Scientist: What is the target, and where is the site?

Colleague: It is a DUF2007 domain-containing protein from Bacteroidota. The site spans a helical surface and the acidic C-terminal tail.

Scientist: The target sequence is: MKEDWVKVFESREILKTKLVEDALKQQGVESHILERPDSAIPSLGAATLYAPQDKAQKALEIIRTIDFSAVEED

The starting antibody Fv is: VH: QVQLVQSGAEVKKPGASVKVSCKASGYIMNSDVFHWVRQAPGQGLEWMGRILLLGADTKYAPRLQDRVTMTRDTSTSTVYMELSSLRSEDTAVYYCARHDLETSDFYWGQGTTVTVSS VL: DVVMTQSPLSLPVTLGQPASISCKSSQSVVYTNGINLLHWFQQRPGQSPRRLIYKASNRDSGVPDRFSGSGSGTDFTLKISRVEAEDVGVYYCMQNVKARATFGQGTRLEIK

The predicted pose of the binder on its target:
Amino acid sequence: MKEDWVKVFESREILKTKLVEDALKQQGVESHILERPDSAIPSLGAATLYAPQDKAQKALEIIRTIDFSAVEED
Amino acid sequence: QVQLVQSGAEVKKPGASVKVSCKASGYIMNSDVFHWVRQAPGQGLEWMGRILLLGADTKYAPRLQDRVTMTRDTSTSTVYMELSSLRSEDTAVYYCARHDLETSDFYWGQGTTVTVSS
Amino acid sequence: DVVMTQSPLSLPVTLGQPASISCKSSQSVVYTNGINLLHWFQQRPGQSPRRLIYKASNRDSGVPDRFSGSGSGTDFTLKISRVEAEDVGVYYCMQNVKARATFGQGTRLEIK
Repeated sequence: MKEDWVKVFESREILKTKLVEDALKQQGVESHILERPDSAIPSLGAATLYAPQDKAQKALEIIRTIDFSAVEED
Repeated sequence: QVQLVQSGAEVKKPGASVKVSCKASGYIMNSDVFHWVRQAPGQGLEWMGRILLLGADTKYAPRLQDRVTMTRDTSTSTVYMELSSLRSEDTAVYYCARHDLETSDFYWGQGTTVTVSS
Repeated sequence: DVVMTQSPLSLPVTLGQPASISCKSSQSVVYTNGINLLHWFQQRPGQSPRRLIYKASNRDSGVPDRFSGSGSGTDFTLKISRVEAEDVGVYYCMQNVKARATFGQGTRLEIK
């Protein structure tokens, strides 16, 4: 049976989305990034992360623990 | 268990460069941020910058931005801070500190004394 | 940059008495998730700094419960309920609500 994939995270900053992907991988949660860069203004693009529906709650709990401030722009 | 061991003390002349290493006793992960903080004799802590291991992403203090470079070597679990064009006011103890963004753990190295004298 | 201002800068305390250190920031240190990204460090004479309190009020592992942190937004306090001899040192607040962290200037705690 093929799993449904649901959005669990989105950021205009790809680095945040990649940090989430790495955190999920470390805890055994599969995920996939879909990028929508704005080629004229890259900072306005978005990167969306998807996880299997049956893992989505676990993914959200893991995401809640991450300290994103270290990667904020000034 | 997890410890940060920095390279030994250095004495430099003005205009030279110094490269300080900071080695973790375990492996380092993409969620690790390494800060570099220095402390001149009798003074407080000055944040110099940080490197996020994911993508080797760096941020530097504006005052030091033209002279500081931070790098990583994941195969040796080591991060580096290089400060160029040294001046006497760069005399300080240089600390690395590891912040795990996932666990909130935060550790300091033992410090590396750098003395700049003519 | 976010400027962190500590008071007092020198704090003589009698053993067994309480101590209180203030840290004020030039901007809010509340992150978008509502968490105060304000941390307290202790540096004993001749040693590296050690984190005591993170996110305003959480004690790190191994930190005695006589240490407590409070406050929100721009105004924060570190309290020591009963000062012991081992508490001598310099205390720093730090914010990391931005990628560029900043420290307060430090408060030197001494036994009088």

Colleague: Antibody residues carry HC or LC, for heavy or light chain, and are numbered sequentially along each chain; unprefixed residues are the target's. All structures and binding effects here come from computation, not measurement.

Scientist: What does the replacement HC D57N do?

Colleague: HC Asp57, in CDR-H2, rests against Leu15. The variant ranks lower than the start. It has no reliable pose, so the cause is unclear.

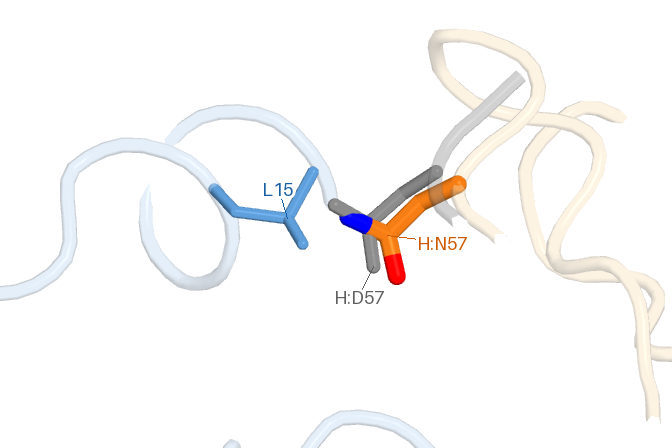
HC D57N beside Leu15, with the old side chain gray, the new one orange and target residues blue. Throughout, dashed lines are the polar contacts of just the one model drawn; the text goes by what most predictions agree on, which may be fewer bonds.

Scientist: And HC H99T, in CDR-H3?

Colleague: HC His99 grazes Asp67. Threonine is predicted to bind worse. Its placement is uncertain, but it may be too short to reach the aspartate.

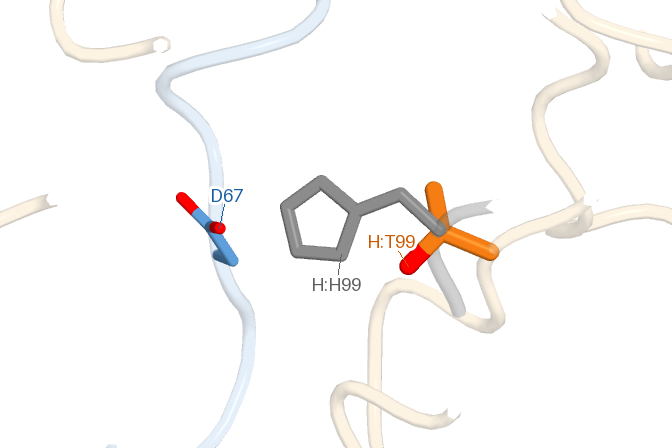
HC H99T near Asp67.

Scientist: What about HC N30R, in CDR-H1?

Colleague: HC Asn30 lies against Asp22 and hydrogen-bonds to it. Arginine comes out behind, without a dependable pose. A compact partner may suit Asp22 better than a long, positive one.

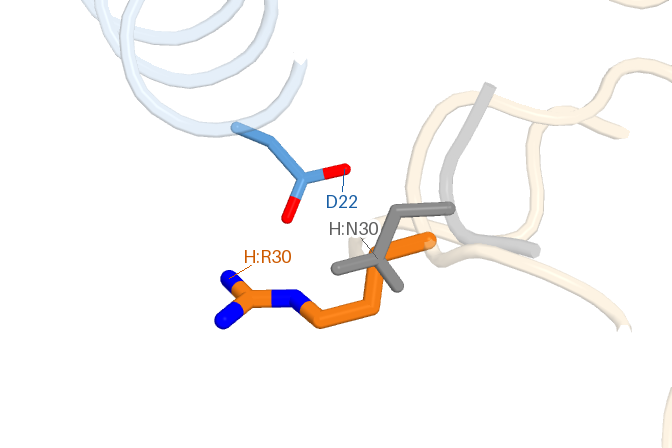
HC N30R near Asp22.

Scientist: Next door, HC S31T?

Colleague: HC Ser31 only brushes Leu19 and Asp22. Threonine ranks higher, and this variant becomes the parent sequence. It packs against Leu19, Asp22, Ala23 and Gln26 and hydrogen-bonds to Gln26, so its added methyl probably improves the fit against the helix. Elsewhere, HC His99 bonds to Asp67, HC Leu101 reaches Leu19, and HC Glu102 trades proximity to the like-charged Asp22 for a bond to Gln26.

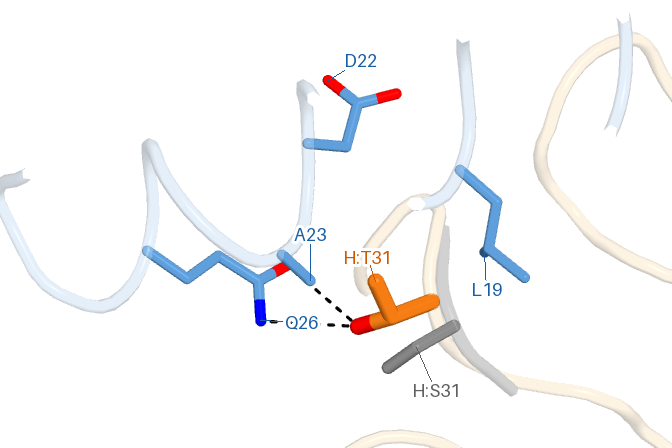
HC S31T with Leu19, Asp22, Ala23 and Gln26.

Scientist: And HC T31N?

Colleague: That replaces the threonine just fitted against the helix, and is computed to be strongly unfavorable. Asparagine merely skims those residues, and HC Glu102 loses its Gln26 bond. Threonine's branched shape seems to supply packing that neither serine nor asparagine can.

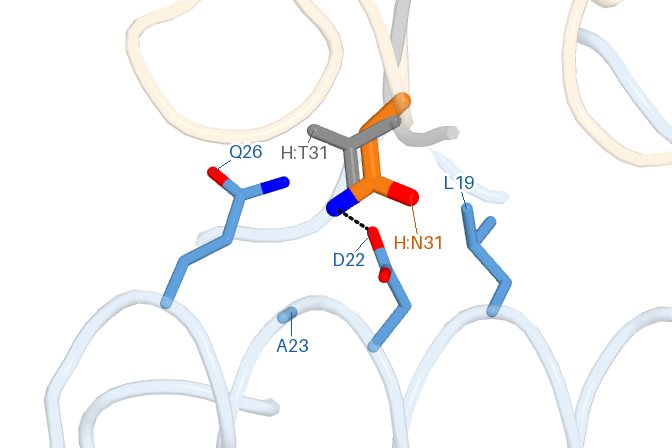
HC T31N with Leu19, Asp22, Ala23 and Gln26.

Scientist: How does LC K55I fare?

Colleague: LC Lys55, in CDR-L2, forms a salt bridge with Asp67. The variant is predicted to bind far worse. No trustworthy pose emerges, but isoleucine cannot pair with a carboxylate, which likely explains the loss.

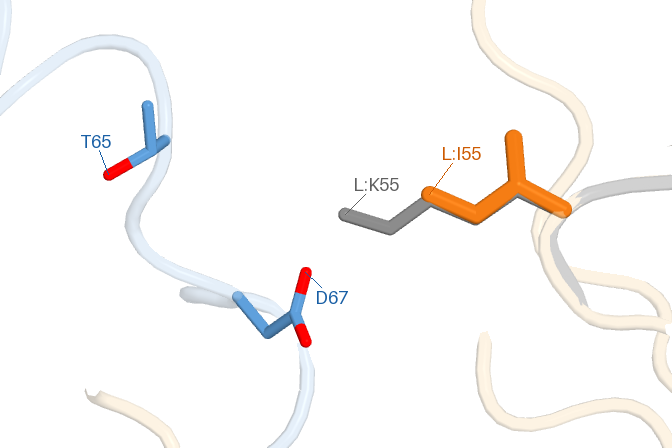
LC K55I laid onto the parent sequence's pose, with Thr65 and Asp67.

Scientist: What about HC L54W?

Colleague: HC Leu54, in CDR-H2, nestles against Leu15, Lys18 and Leu19. Tryptophan ranks far lower. The complex cannot be placed with confidence; the indole may be too large for this patch.

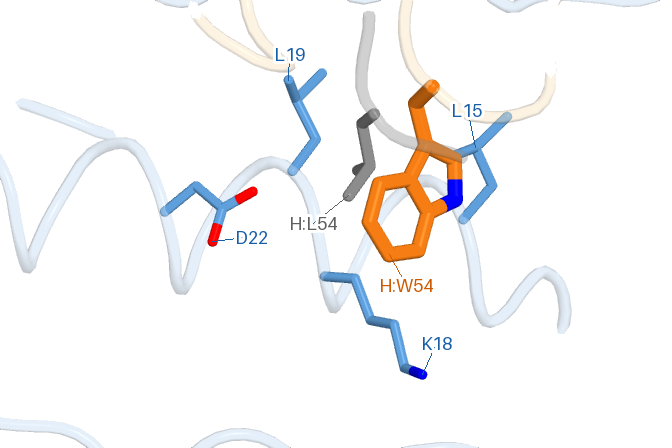
HC L54W with Leu15, Lys18, Leu19 and Asp22.

Scientist: And HC L101F?

Colleague: HC Leu101, in CDR-H3, contacts Leu19, Asp67 and Ala70 and shares a backbone hydrogen bond with Asp67. Phenylalanine comes out far behind. Its geometry is uncertain, though a rigid ring could crowd the space that leucine fills.

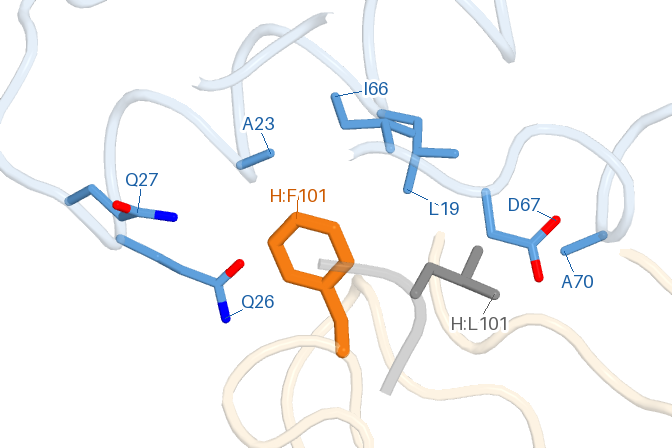
HC L101F amid Leu19, Ala23, Asp67 and Ala70.

Scientist: What happens with HC K59R?

Colleague: HC Lys59, in CDR-H2, makes a salt bridge with Glu73. The variant ranks about the same, so lysine stays. Arginine instead hydrogen-bonds to the Glu72 backbone, apparently an even trade.

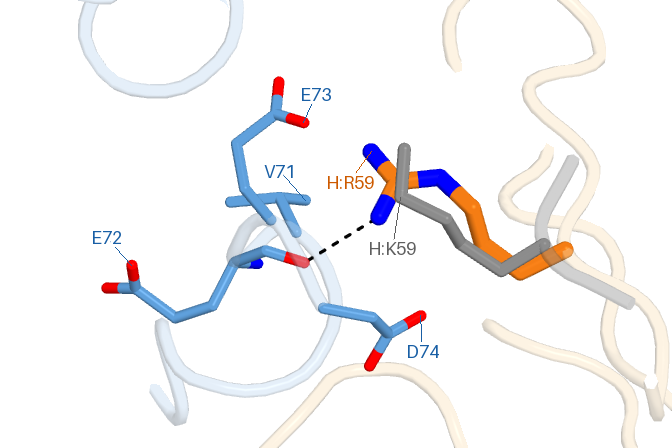
HC K59R with Val71, Glu72, Glu73 and Asp74.

Scientist: And LC V97Y, in CDR-L3?

Colleague: LC Val97 has only glancing contact with Ser69. Tyrosine is computed to be highly unfavorable. It touches Ser69 just as lightly, while HC Leu52 loses Leu15 and HC Glu102 loses its Gln26 bond. The local contact explains little; perhaps the bulk shifts the whole interface.

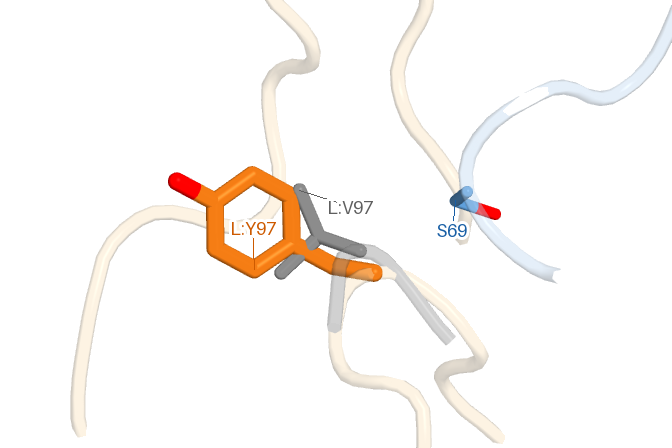
LC V97Y near Ser69.

Scientist: What about LC L37Y, in CDR-L1?

Colleague: LC Leu37 also scarcely reaches Ser69. This variant is predicted to bind better and becomes the parent sequence, retaining HC S31T. Tyrosine packs against Asp67 and Ser69 and hydrogen-bonds to Asp67, so its reach and hydroxyl probably both help. LC Lys98 also gains contact with Asp74, while LC Ala99 meets Val71 and pairs backbones with Glu72.

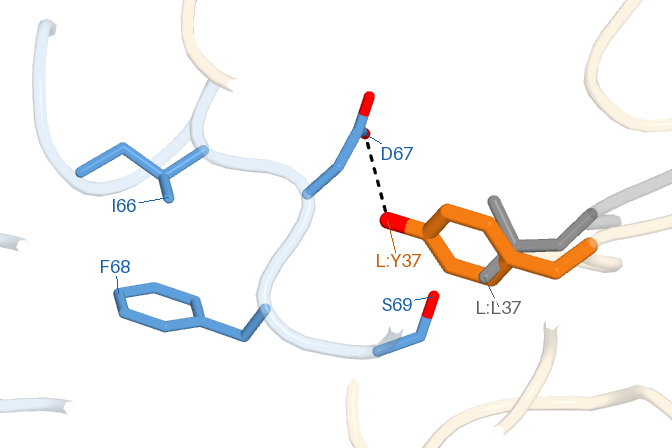
LC L37Y with Ile66, Asp67, Phe68 and Ser69.

Scientist: How does HC E102V fare?

Colleague: HC Glu102, in CDR-H3, now sits against Ala23, hydrogen-bonds to Gln26 and Gln27, and bonds through its backbone to Thr65. Valine comes out ahead and joins the parent sequence. It keeps the Ala23 and Thr65 contacts but loses both glutamine bonds. Removing a negative charge near an acidic target plausibly outweighs that loss.

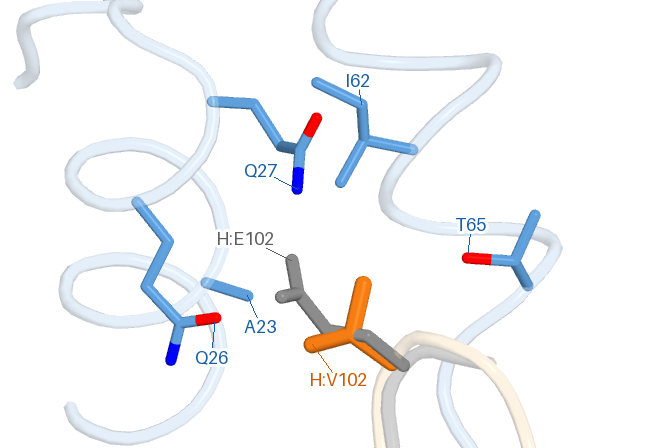
HC E102V with Ala23, Gln26, Gln27 and Thr65.

Scientist: And HC L52A?

Colleague: HC Leu52, in CDR-H2, lies against Leu15 and Val71. Alanine ranks lower. It only grazes Val71, probably leaving a hydrophobic gap. HC Leu101 also loses its packing with Ala70, LC Arg100 its packing with Asp74, and LC Ala99 its Glu72 bond.

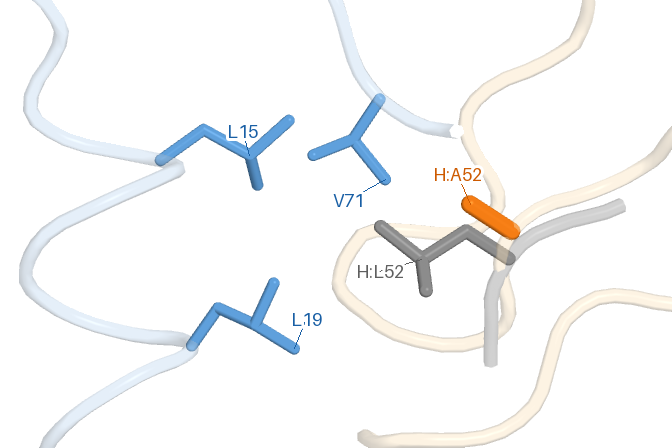
HC L52A with Leu15, Leu19 and Val71.

Scientist: What does LC K98I do?

Colleague: LC Lys98, in CDR-L3, leans on Glu72 and Asp74. Predicted binding is essentially unchanged, and lysine stays. Isoleucine keeps both contacts, suggesting that the charge is dispensable.

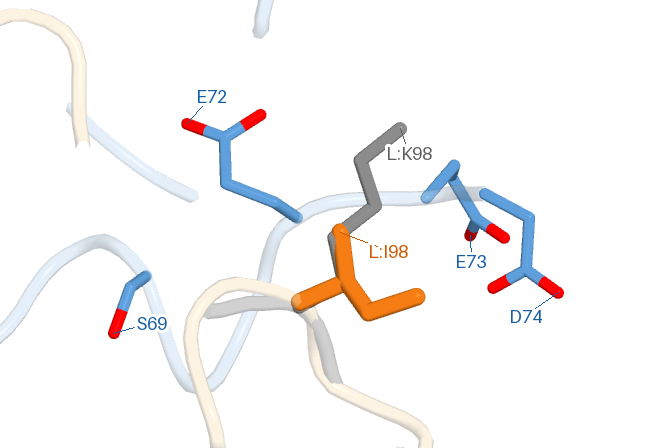
LC K98I with Ser69, Glu72, Glu73 and Asp74.

Scientist: And HC D100N, in CDR-H3?

Colleague: HC Asp100 makes marginal contact with Asp67. The variant comes out about level and is not kept. Asparagine hydrogen-bonds to Gln26, HC Leu101 packs against Asp67, and HC Val102 against Gln26 and Gln27. Why these gains bring no benefit is unclear.

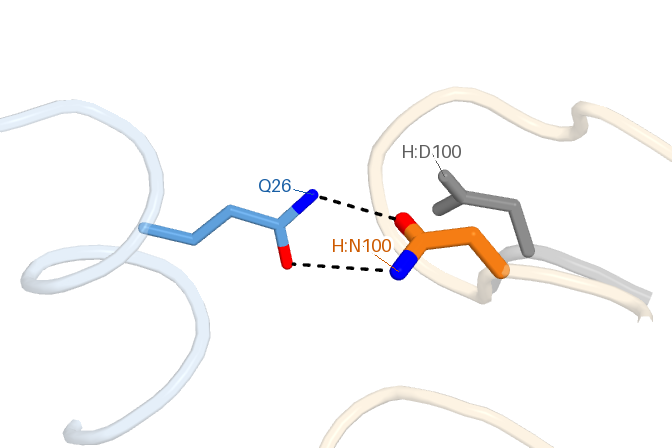
HC D100N near Gln26.

Scientist: What about LC K98R?

Colleague: Again the lysine lies against Glu72 and Asp74. Arginine ranks alongside the parent sequence, which stands. It keeps those contacts and adds a salt bridge with Asp74, perhaps too exposed to water to matter.

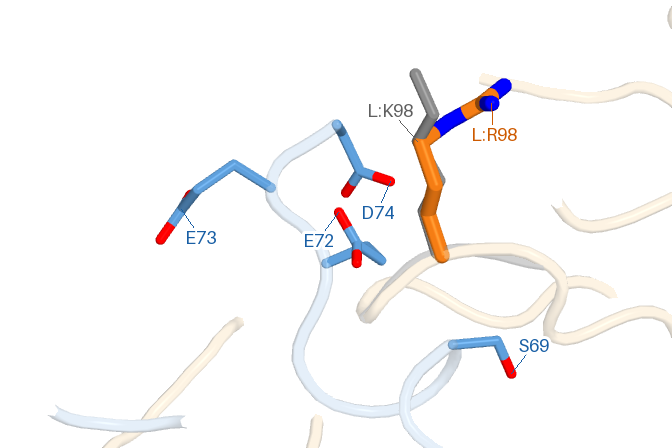
LC K98R with Ser69, Glu72, Glu73 and Asp74.

Scientist: And HC L52Y?

Colleague: This replaces the leucine spanning Leu15 and Val71, and is predicted to bind much worse. Tyrosine keeps both contacts, and HC Leu101 gains packing with Asp67. However, HC Leu54 loses Leu19, LC Ala99 its Glu72 bond, and LC Arg100 its packing with Asp74. Alanine seems too small here and tyrosine too bulky.

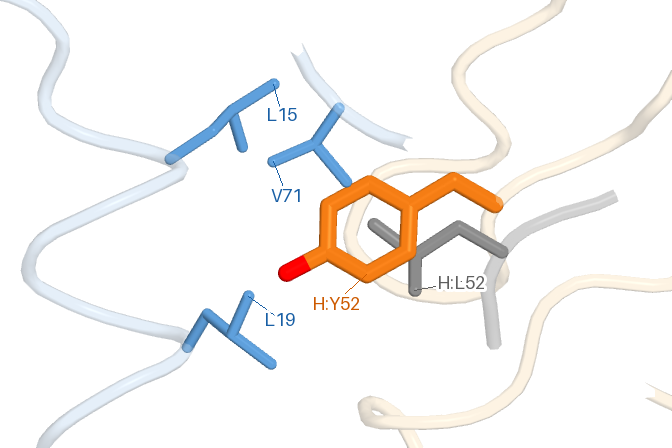
HC L52Y with Leu15, Leu19 and Val71.

Scientist: Which design ranks highest overall?

Colleague: The one carrying HC S31T, LC L37Y and HC E102V. It is predicted to bind far better than the start, with a confidently modelled interface.

Its sequence is: VH: QVQLVQSGAEVKKPGASVKVSCKASGYIMNTDVFHWVRQAPGQGLEWMGRILLLGADTKYAPRLQDRVTMTRDTSTSTVYMELSSLRSEDTAVYYCARHDLVTSDFYWGQGTTVTVSS VL: DVVMTQSPLSLPVTLGQPASISCKSSQSVVYTNGINYLHWFQQRPGQSPRRLIYKASNRDSGVPDRFSGSGSGTDFTLKISRVEAEDVGVYYCMQNVKARATFGQGTRLEIK

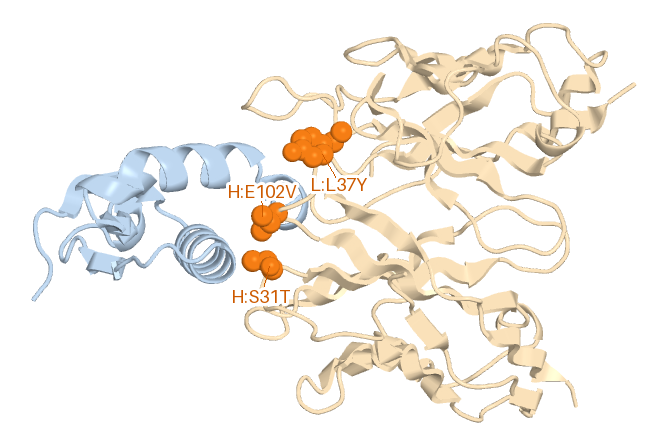
The final complex, with the target pale blue, the binder pale orange and the side chains that differ from the start as orange spheres.

Scientist: So what does this target want from a binder?

Colleague: Along the helix from Leu15 to Gln27, the predictions favor modest, closely fitting side chains: leucines at HC 52, 54 and 101, asparagine at HC 30, threonine at HC 31, and valine over glutamate at HC 102. Around Asp67 they favor hydrogen-bond donors and positive charge, from HC His99, LC Tyr37 and LC Lys55.

The acidic tail pairs with HC Lys59 and LC Arg100 in the model, though HC 59 tolerates arginine and LC 98 accepts isoleucine or arginine without gain. The predictions argue against the aromatics tried at HC 52, 54 and 101 and LC 97, against shrinking HC Leu52, and against neutralizing HC Asp57 or LC Lys55. The one added ring they favor, at LC 37, brings both new packing and a hydrogen bond.